Design review of a nanobody against YDL144C

The target was the uncharacterized protein YDL144C from Saccharomyces cerevisiae.

Target sequence: MSRILVIGAGGVGVITALSLWLKKESDVSLVVRSDYDRVLKHGYTIESCDYGRLEGWRPHHIYSSVEDAASAADNQGYNYIVVTTKNIIDGPVNSRVSNIIRPVLEKNKELHGPQLTTHILLVQNGIDIEKEIWAEFPREQYRYTVLSGIQLIGSTKIGSGHISQVGQDHLSCGAFDPQDAAAIQAANDFVRMYSNEGQNFVEFDPRVRYSRWKKLLYNAAINTSTALVGLDVPRCLEFGVNKKSTEIEVFHPAMREIIAIAASEGIIIEEEFITMFTEITRKKVFKPSMCVDCEKGQLMELEVILGNPIRIAKRNGVATPTLSILYNLLVLVQAKLKERKGLLKFDEKTATLVDE

Starting nanobody, numbered sequentially along the chain: EVQLVESGGGLVKPGGSLRLSCAASGFTFSDYAAAWFRQAPGKEREFVSAISSGGRTVYADSVKGRFTISRDNAKNSLYLQMNSLRAEDTAVYYCAAKTPKTWKYGQYDYWGQGTLVTVSS

Computed backbone of the complex, before any changes:
Amino acid sequence: MSRILVIGAGGVGVITALSLWLKKESDVSLVVRSDYDRVLKHGYTIESCDYGRLEGWRPHHIYSSVEDAASAADNQGYNYIVVTTKNIIDGPVNSRVSNIIRPVLEKNKELHGPQLTTHILLVQNGIDIEKEIWAEFPREQYRYTVLSGIQLIGSTKIGSGHISQVGQDHLSCGAFDPQDAAAIQAANDFVRMYSNEGQNFVEFDPRVRYSRWKKLLYNAAINTSTALVGLDVPRCLEFGVNKKSTEIEVFHPAMREIIAIAASEGIIIEEEFITMFTEITRKKVFKPSMCVDCEKGQLMELEVILGNPIRIAKRNGVATPTLSILYNLLVLVQAKLKERKGLLKFDEKTATLVDE
Amino acid sequence: EVQLVESGGGLVKPGGSLRLSCAASGFTFSDYAAAWFRQAPGKEREFVSAISSGGRTVYADSVKGRFTISRDNAKNSLYLQMNSLRAEDTAVYYCAAKTPKTWKYGQYDYWGQGTLVTVSS
Repeated sequence: MSRILVIGAGGVGVITALSLWLKKESDVSLVVRSDYDRVLKHGYTIESCDYGRLEGWRPHHIYSSVEDAASAADNQGYNYIVVTTKNIIDGPVNSRVSNIIRPVLEKNKELHGPQLTTHILLVQNGIDIEKEIWAEFPREQYRYTVLSGIQLIGSTKIGSGHISQVGQDHLSCGAFDPQDAAAIQAANDFVRMYSNEGQNFVEFDPRVRYSRWKKLLYNAAINTSTALVGLDVPRCLEFGVNKKSTEIEVFHPAMREIIAIAASEGIIIEEEFITMFTEITRKKVFKPSMCVDCEKGQLMELEVILGNPIRIAKRNGVATPTLSILYNLLVLVQAKLKERKGLLKFDEKTATLVDE
Repeated sequence: EVQLVESGGGLVKPGGSLRLSCAASGFTFSDYAAAWFRQAPGKEREFVSAISSGGRTVYADSVKGRFTISRDNAKNSLYLQMNSLRAEDTAVYYCAAKTPKTWKYGQYDYWGQGTLVTVSS
């Protein structure tokens, strides 16, 4: 029976833990930060379009921190680490994925040495998100694989210990290195452990990089634009000049730039997806996740969604006039959010940033 | 041993046309995405165009409508038809291929030596 640690107890993380728990093939642990005491005492209330209504639900184990999960007396090592937190690489150092997962990797190595391969599943948006893991954990010292999870789900924490899922759970899981047989096997095993016979949709993804670049058309054009202006998608489309300028002058050019960047990396995305992603939420009055994060005063996944593709574009000589404007304006929005959180200080007497 | 060899470069007047070829050997070209990049003197290498194994194409905005990428899988060859050439198209043009079995990072896996295109009066 696989021992699985789910890190992040937002809407995505809790539903991930629930799906694995329902399958009854895994020992499921969840790191529950701010809601720990509430969930310990009362469990979760979950209203799920896929899994039904549950009250008083807990996974097999809950912990208040990753450090506590790693140091637990009954910890026999985790086979999977499932990371569902936002990936804010320009944020606090302790929020970096490598720092979040390090206590578990060190403990697994202490308990089992090379006999346990740790499968690190990144259920996060963006491109190049796996690079930090490979850079920070030399393969000479650590036994692990890195897996990609692309989850399309409408799941939100609506209160302490209360999760509402209104969008069906779709998960695509694959190996970042398609030539790593252990990673491919681990991804297929995760698909089996996560699948709940028609209650969700989960599949093995043989082309992880293609899938992440394709999803980036939506994230880099629409998530970013809606976050910048604080509007849902239908409003962005209807409020444009002649009801057309948003898609013609913003969404489509941004998506074409992503397609060119992906092509400069050898990944060919069909132009038909520009229309598909523009239309998929035209009539759905909701705000994409980056817009929601921004409105909650939370830092955005700006670097993995825009910064990383722009850096690739610069390296490969791809022009990105639309993406660059979006990025530089959102850098200002991110700085405003950081200032409100005390992570950035501006000296109004000198009109300069205070050095760290 | 994988090899990509470009040919067809030369001197051409503005508004003229030129056809570049890239011969691939040492691998099954039909399985690979392929691309053209170029590097002008004193500038960084830039993406020009790519074509999937199935024939779908992508172009940089600066060449769209003027350049046409194509492939002949039976001949293991990649082509770039360049029309309406401008002085700013002057560069060394590189052929590149990406294995479908890779990859972690980076651009294309295999690169040619380049062929010089000069657009000048």

All structures and binding changes described here were computed, not measured.

Trial 1, Y105W/Y108W in the binder's CDR3, left predicted binding about the same. W105 kept the tyrosine's contacts with target E130, K131 and W134 and added a hydrogen bond to E130. At position 108, hydrogen bonds to the target backbone at A263 and G266 gave way to one at S264. The starting design remained the incumbent.

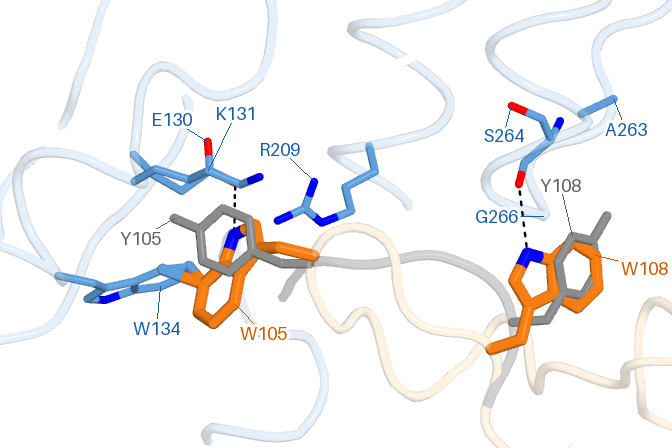
Y105W/Y108W near target E130, W134, S264 and G266, with old side chains gray, new ones orange and target residues blue. Here and below, any dashes link polar atoms that lie close in one sampled model; the text goes by what most predictions agree on, which may be fewer bonds.

In trial 2, the CDR3 replacement K104R was predicted to impair binding. Lysine and arginine both only grazed target R209, and binder W103 actually gained contacts with target F176 and R209, so the contacts did not explain the loss.

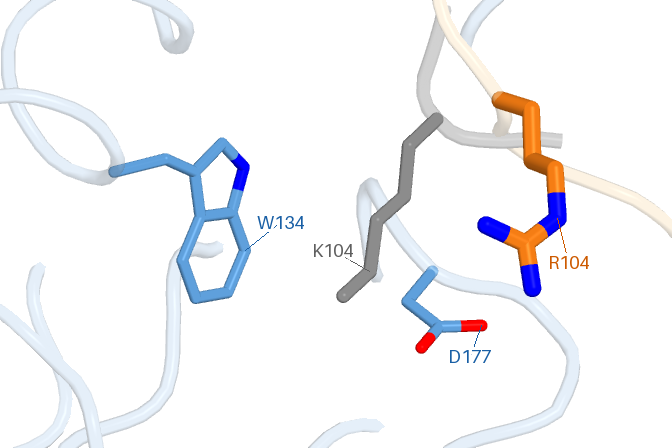
K104R with target W134 and D177.

Trial 3 combined framework A60V with W103Y/G106H in CDR3 and came out level in the prediction. Y103 settled against target W134 and D177. Where glycine had scarcely reached target E265, H106 hydrogen-bonded to D128, K131, R209 and E265. Position 60 had no lasting contact either way. The cost of burying polar groups may have offset the new bonds, and nothing was kept.

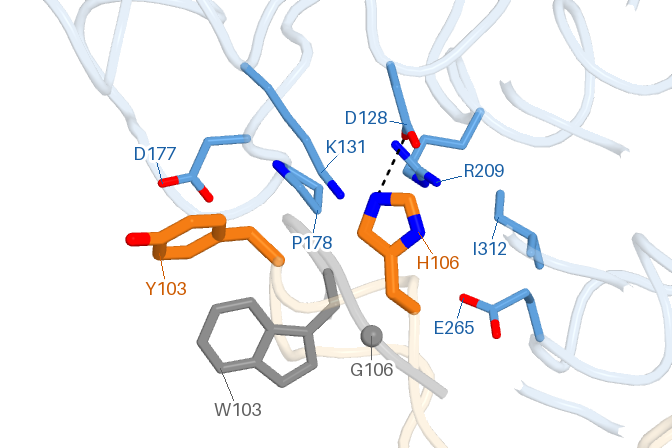
G106H and W103Y among target D128, K131, D177, R209 and E265.

K101N, in trial 4, was predicted to be harmless but no help, and was dropped. Either side chain at this CDR3 position merely brushed target P178 and Q179.

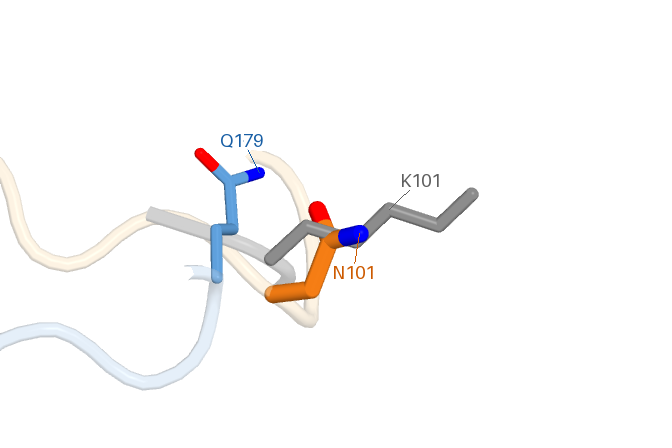
K101N beside target Q179.

With W103Y/Y105W/Y108W in trial 5, the modelled interface was about as good as the incumbent's. Unlike the loosely placed tryptophan, Y103 hydrogen-bonded to target E130 and lay against W134, F176, D177 and R209. However, W105 lacked the tyrosine's contact with E130, while W108 behaved as in trial 1. The incumbent stayed.

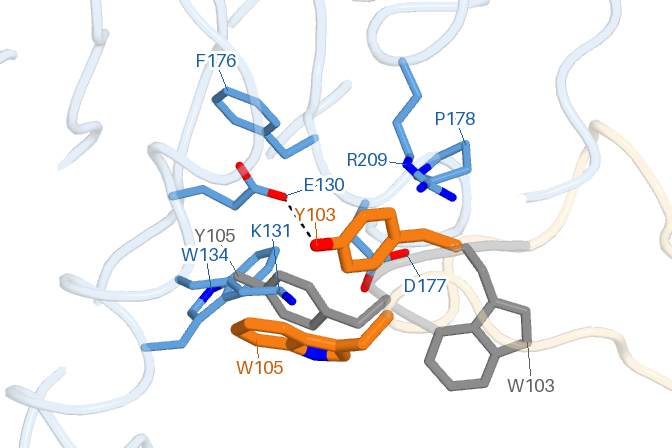
W103Y and Y105W with target E130, K131, W134, F176 and R209.

Trial 6 made Y108W alone, which was predicted to improve binding. The tyrosine's hydrogen bonds to target A263 and G266 were again exchanged for one to the S264 backbone, and the larger ring covered E265 as well as S264 and G266. An indole probably suited this stretch by offering a broad face while still donating a hydrogen bond. Comparison with trial 1 suggested that Y105W had cancelled the benefit there. The Y108W design became the incumbent.

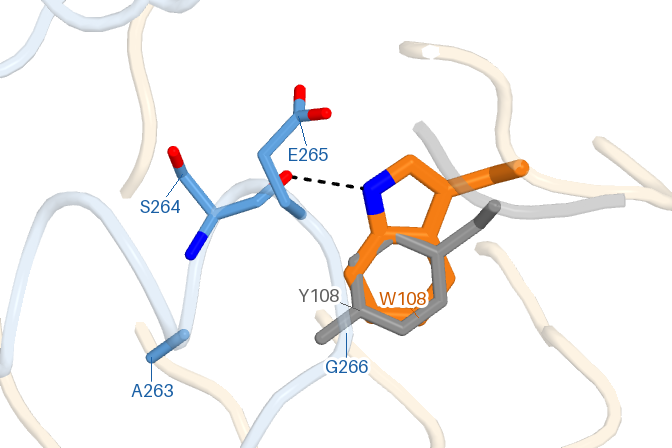
Y108W against target A263, S264, E265 and G266.

Trial 7, K101L/W103Q/Y105V/W108Y, came out far behind in the prediction. Reverting position 108 gave up the contacts with target S264 and E265, and V105, with neither ring nor hydroxyl, lost the hydrogen bond to target E130. Q103 added contacts with target R207, R209 and Y210, while L101 held none. The reversion probably contributed, but its share could not be separated.

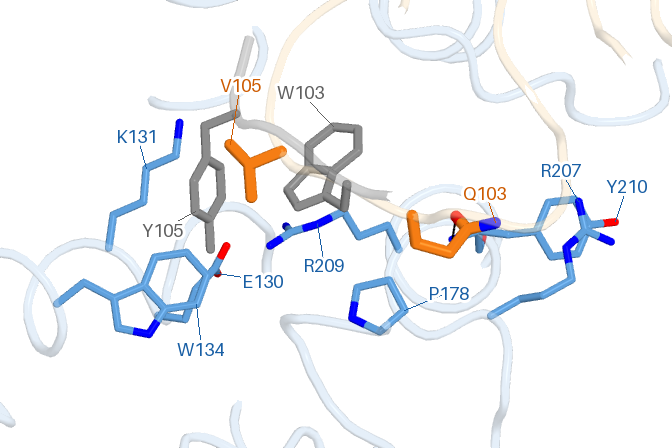
W103Q and Y105V near target E130, W134, R207, R209 and Y210.

Trial 8 joined S52T in CDR2 with W103Y/Y105W, giving what was expected to be a much weaker binder. The complex could not be modelled reliably, so no new contacts could be read. Because the design differed from that of trial 5 only by S52T, suspicion fell on the threonine. Serine had rested against target I268, perhaps leaving no room for an extra methyl group.

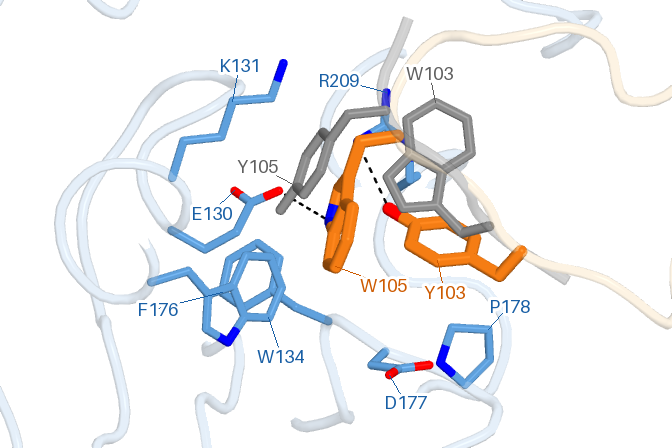
Y105W and W103Y with target E130, K131, W134 and P178.

In trial 9, D61E/T99N/W103Y/K104R/Y105W improved the modelled interface slightly. W103 had leaned only on target P178, whereas Y103 hydrogen-bonded to E130 and W134 and also met F176, D177, P178 and R209. W105 retained only target W134, losing E130, K131 and R209. Framework position 61 and CDR3 positions 99 and 104 had no stable contact before or after. Y103 looked a plausible contributor, but the same aromatic residues had brought no gain in trial 5, so no single replacement earned the credit. All five were carried forward.

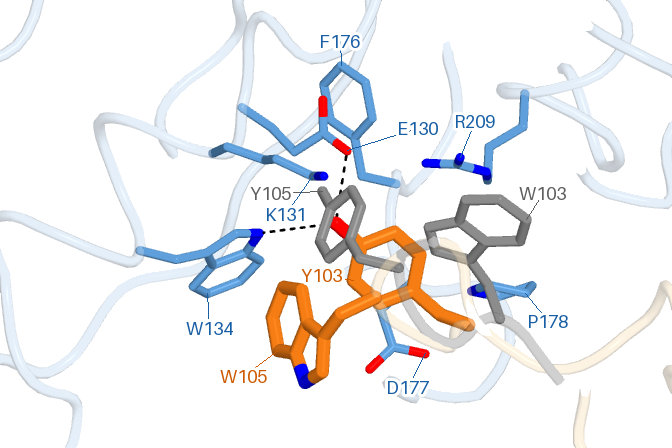
W103Y and Y105W among target E130, W134, F176, D177, P178 and R209.

Trial 10, A34M/R104K/G106H, made no real difference to predicted binding. M34 in CDR1 stayed out of contact, and K104 only skimmed target R209. H106 hydrogen-bonded to target D128, K131 and E265 and reached I312 and R315. As in trial 3, a well-connected histidine came with no net gain, and the replacements were set aside.

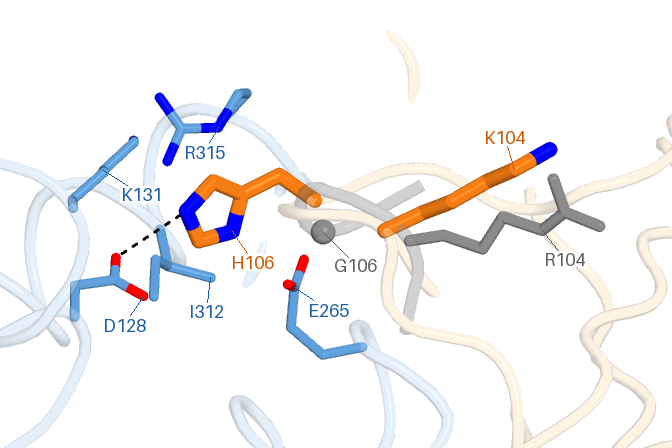
G106H and R104K with target D128, K131, E265, I312 and R315.

Trial 11 tested A60V alone, which was predicted to be neutral and was not kept. Neither alanine nor valine at this framework position engaged the target consistently.

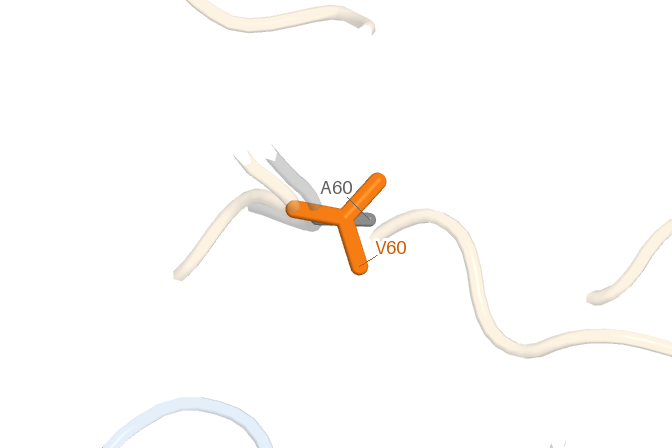
A60V, with no target residue near enough to be drawn.

Trial 12 paired A33V in CDR1 with G106Y and came out ahead in the prediction. Alanine had hardly reached target G266, while valine fitted against both G266 and I268. Y106 hydrogen-bonded to target D128 and K131, lay along K131, E265, I312 and R315, and bonded to E265 through its backbone. Both replacements appeared to fill unused space, the tyrosine offering a ring to the nonpolar parts of long side chains and a hydroxyl to charged groups. Neither was tested alone, and both entered the incumbent.

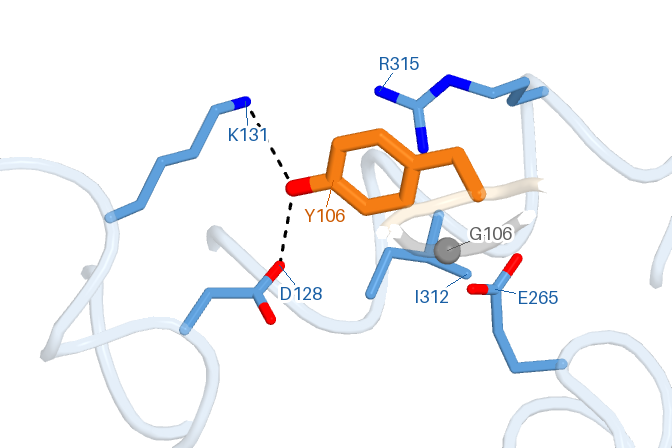
G106Y among target D128, K131, E265, I312 and R315.

With V58F in CDR2, in trial 13, the modelled interface deteriorated sharply. Valine had nestled against target I259, A263 and I268. Phenylalanine reached A260 but lost I268, as did binder V33 and S52. The ring was probably too bulky for this hydrophobic patch and displaced its neighbors.

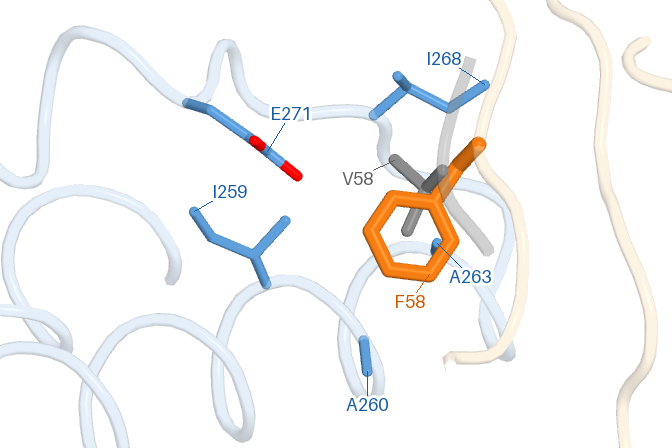
V58F near target I259, A260, A263 and I268.

Trial 14, V33Q/K101T, was predicted to be very harmful. Valine's close fit against target G266 and I268 became glancing contact with those residues, R207 and I267. T101 remained as peripheral as the lysine. Since K101N had been tolerated, the longer, polar glutamine beside a nonpolar surface was the likelier cause, though it was not isolated.

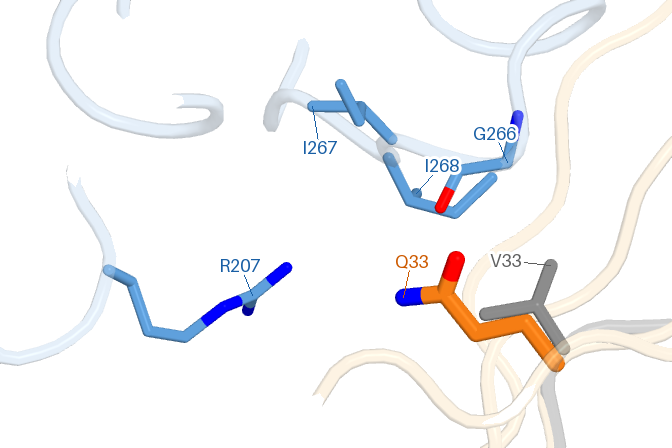
V33Q near target R207, G266, I267 and I268.

The best design was that of trial 12, carrying A33V/D61E/T99N/W103Y/K104R/Y105W/G106Y/Y108W. It was expected to be a far stronger binder than the start, and its interface was predicted with confidence.

Final sequence: EVQLVESGGGLVKPGGSLRLSCAASGFTFSDYVAAWFRQAPGKEREFVSAISSGGRTVYAESVKGRFTISRDNAKNSLYLQMNSLRAEDTAVYYCAAKNPKTYRWYQWDYWGQGTLVTVSS

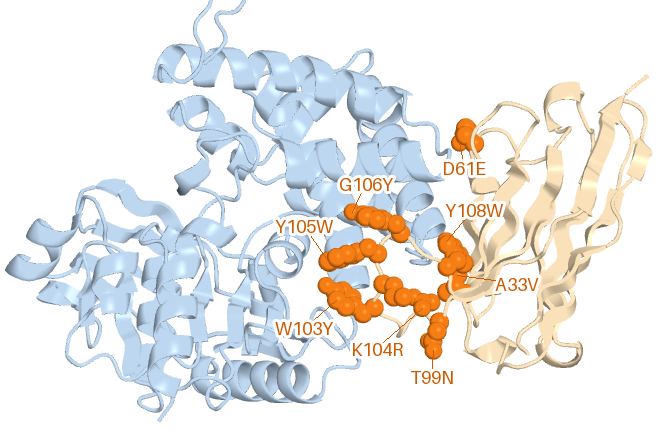
The final complex, with the target pale blue, the binder pale orange and side chains that differ from the start as orange spheres.

Overall, the predictions favored compact side chains around target I268, supplied by binder V33, S52 and V58, and aromatic, hydrogen-bonding ones in CDR3. The clearest case was tryptophan at 108, over target S264 to G266. Tyrosine at 106, facing target D128, K131 and E265, and at 103, facing E130 and W134, had support only in combinations, and tryptophan at 105 showed no advantage of its own over tyrosine. Binder F37 and F47, near target S264, and the salt bridge from binder R56 to target E272 also carried the modelled interface but were never varied.

The predictions argued against added bulk at 58 and probably at 52 and, less certainly, against a long polar residue at 33 or removing the rings at 103 and 105. Replacements at peripheral positions 60 and 101 brought no predicted gain, and extra hydrogen bonds alone did not reliably signal a better design.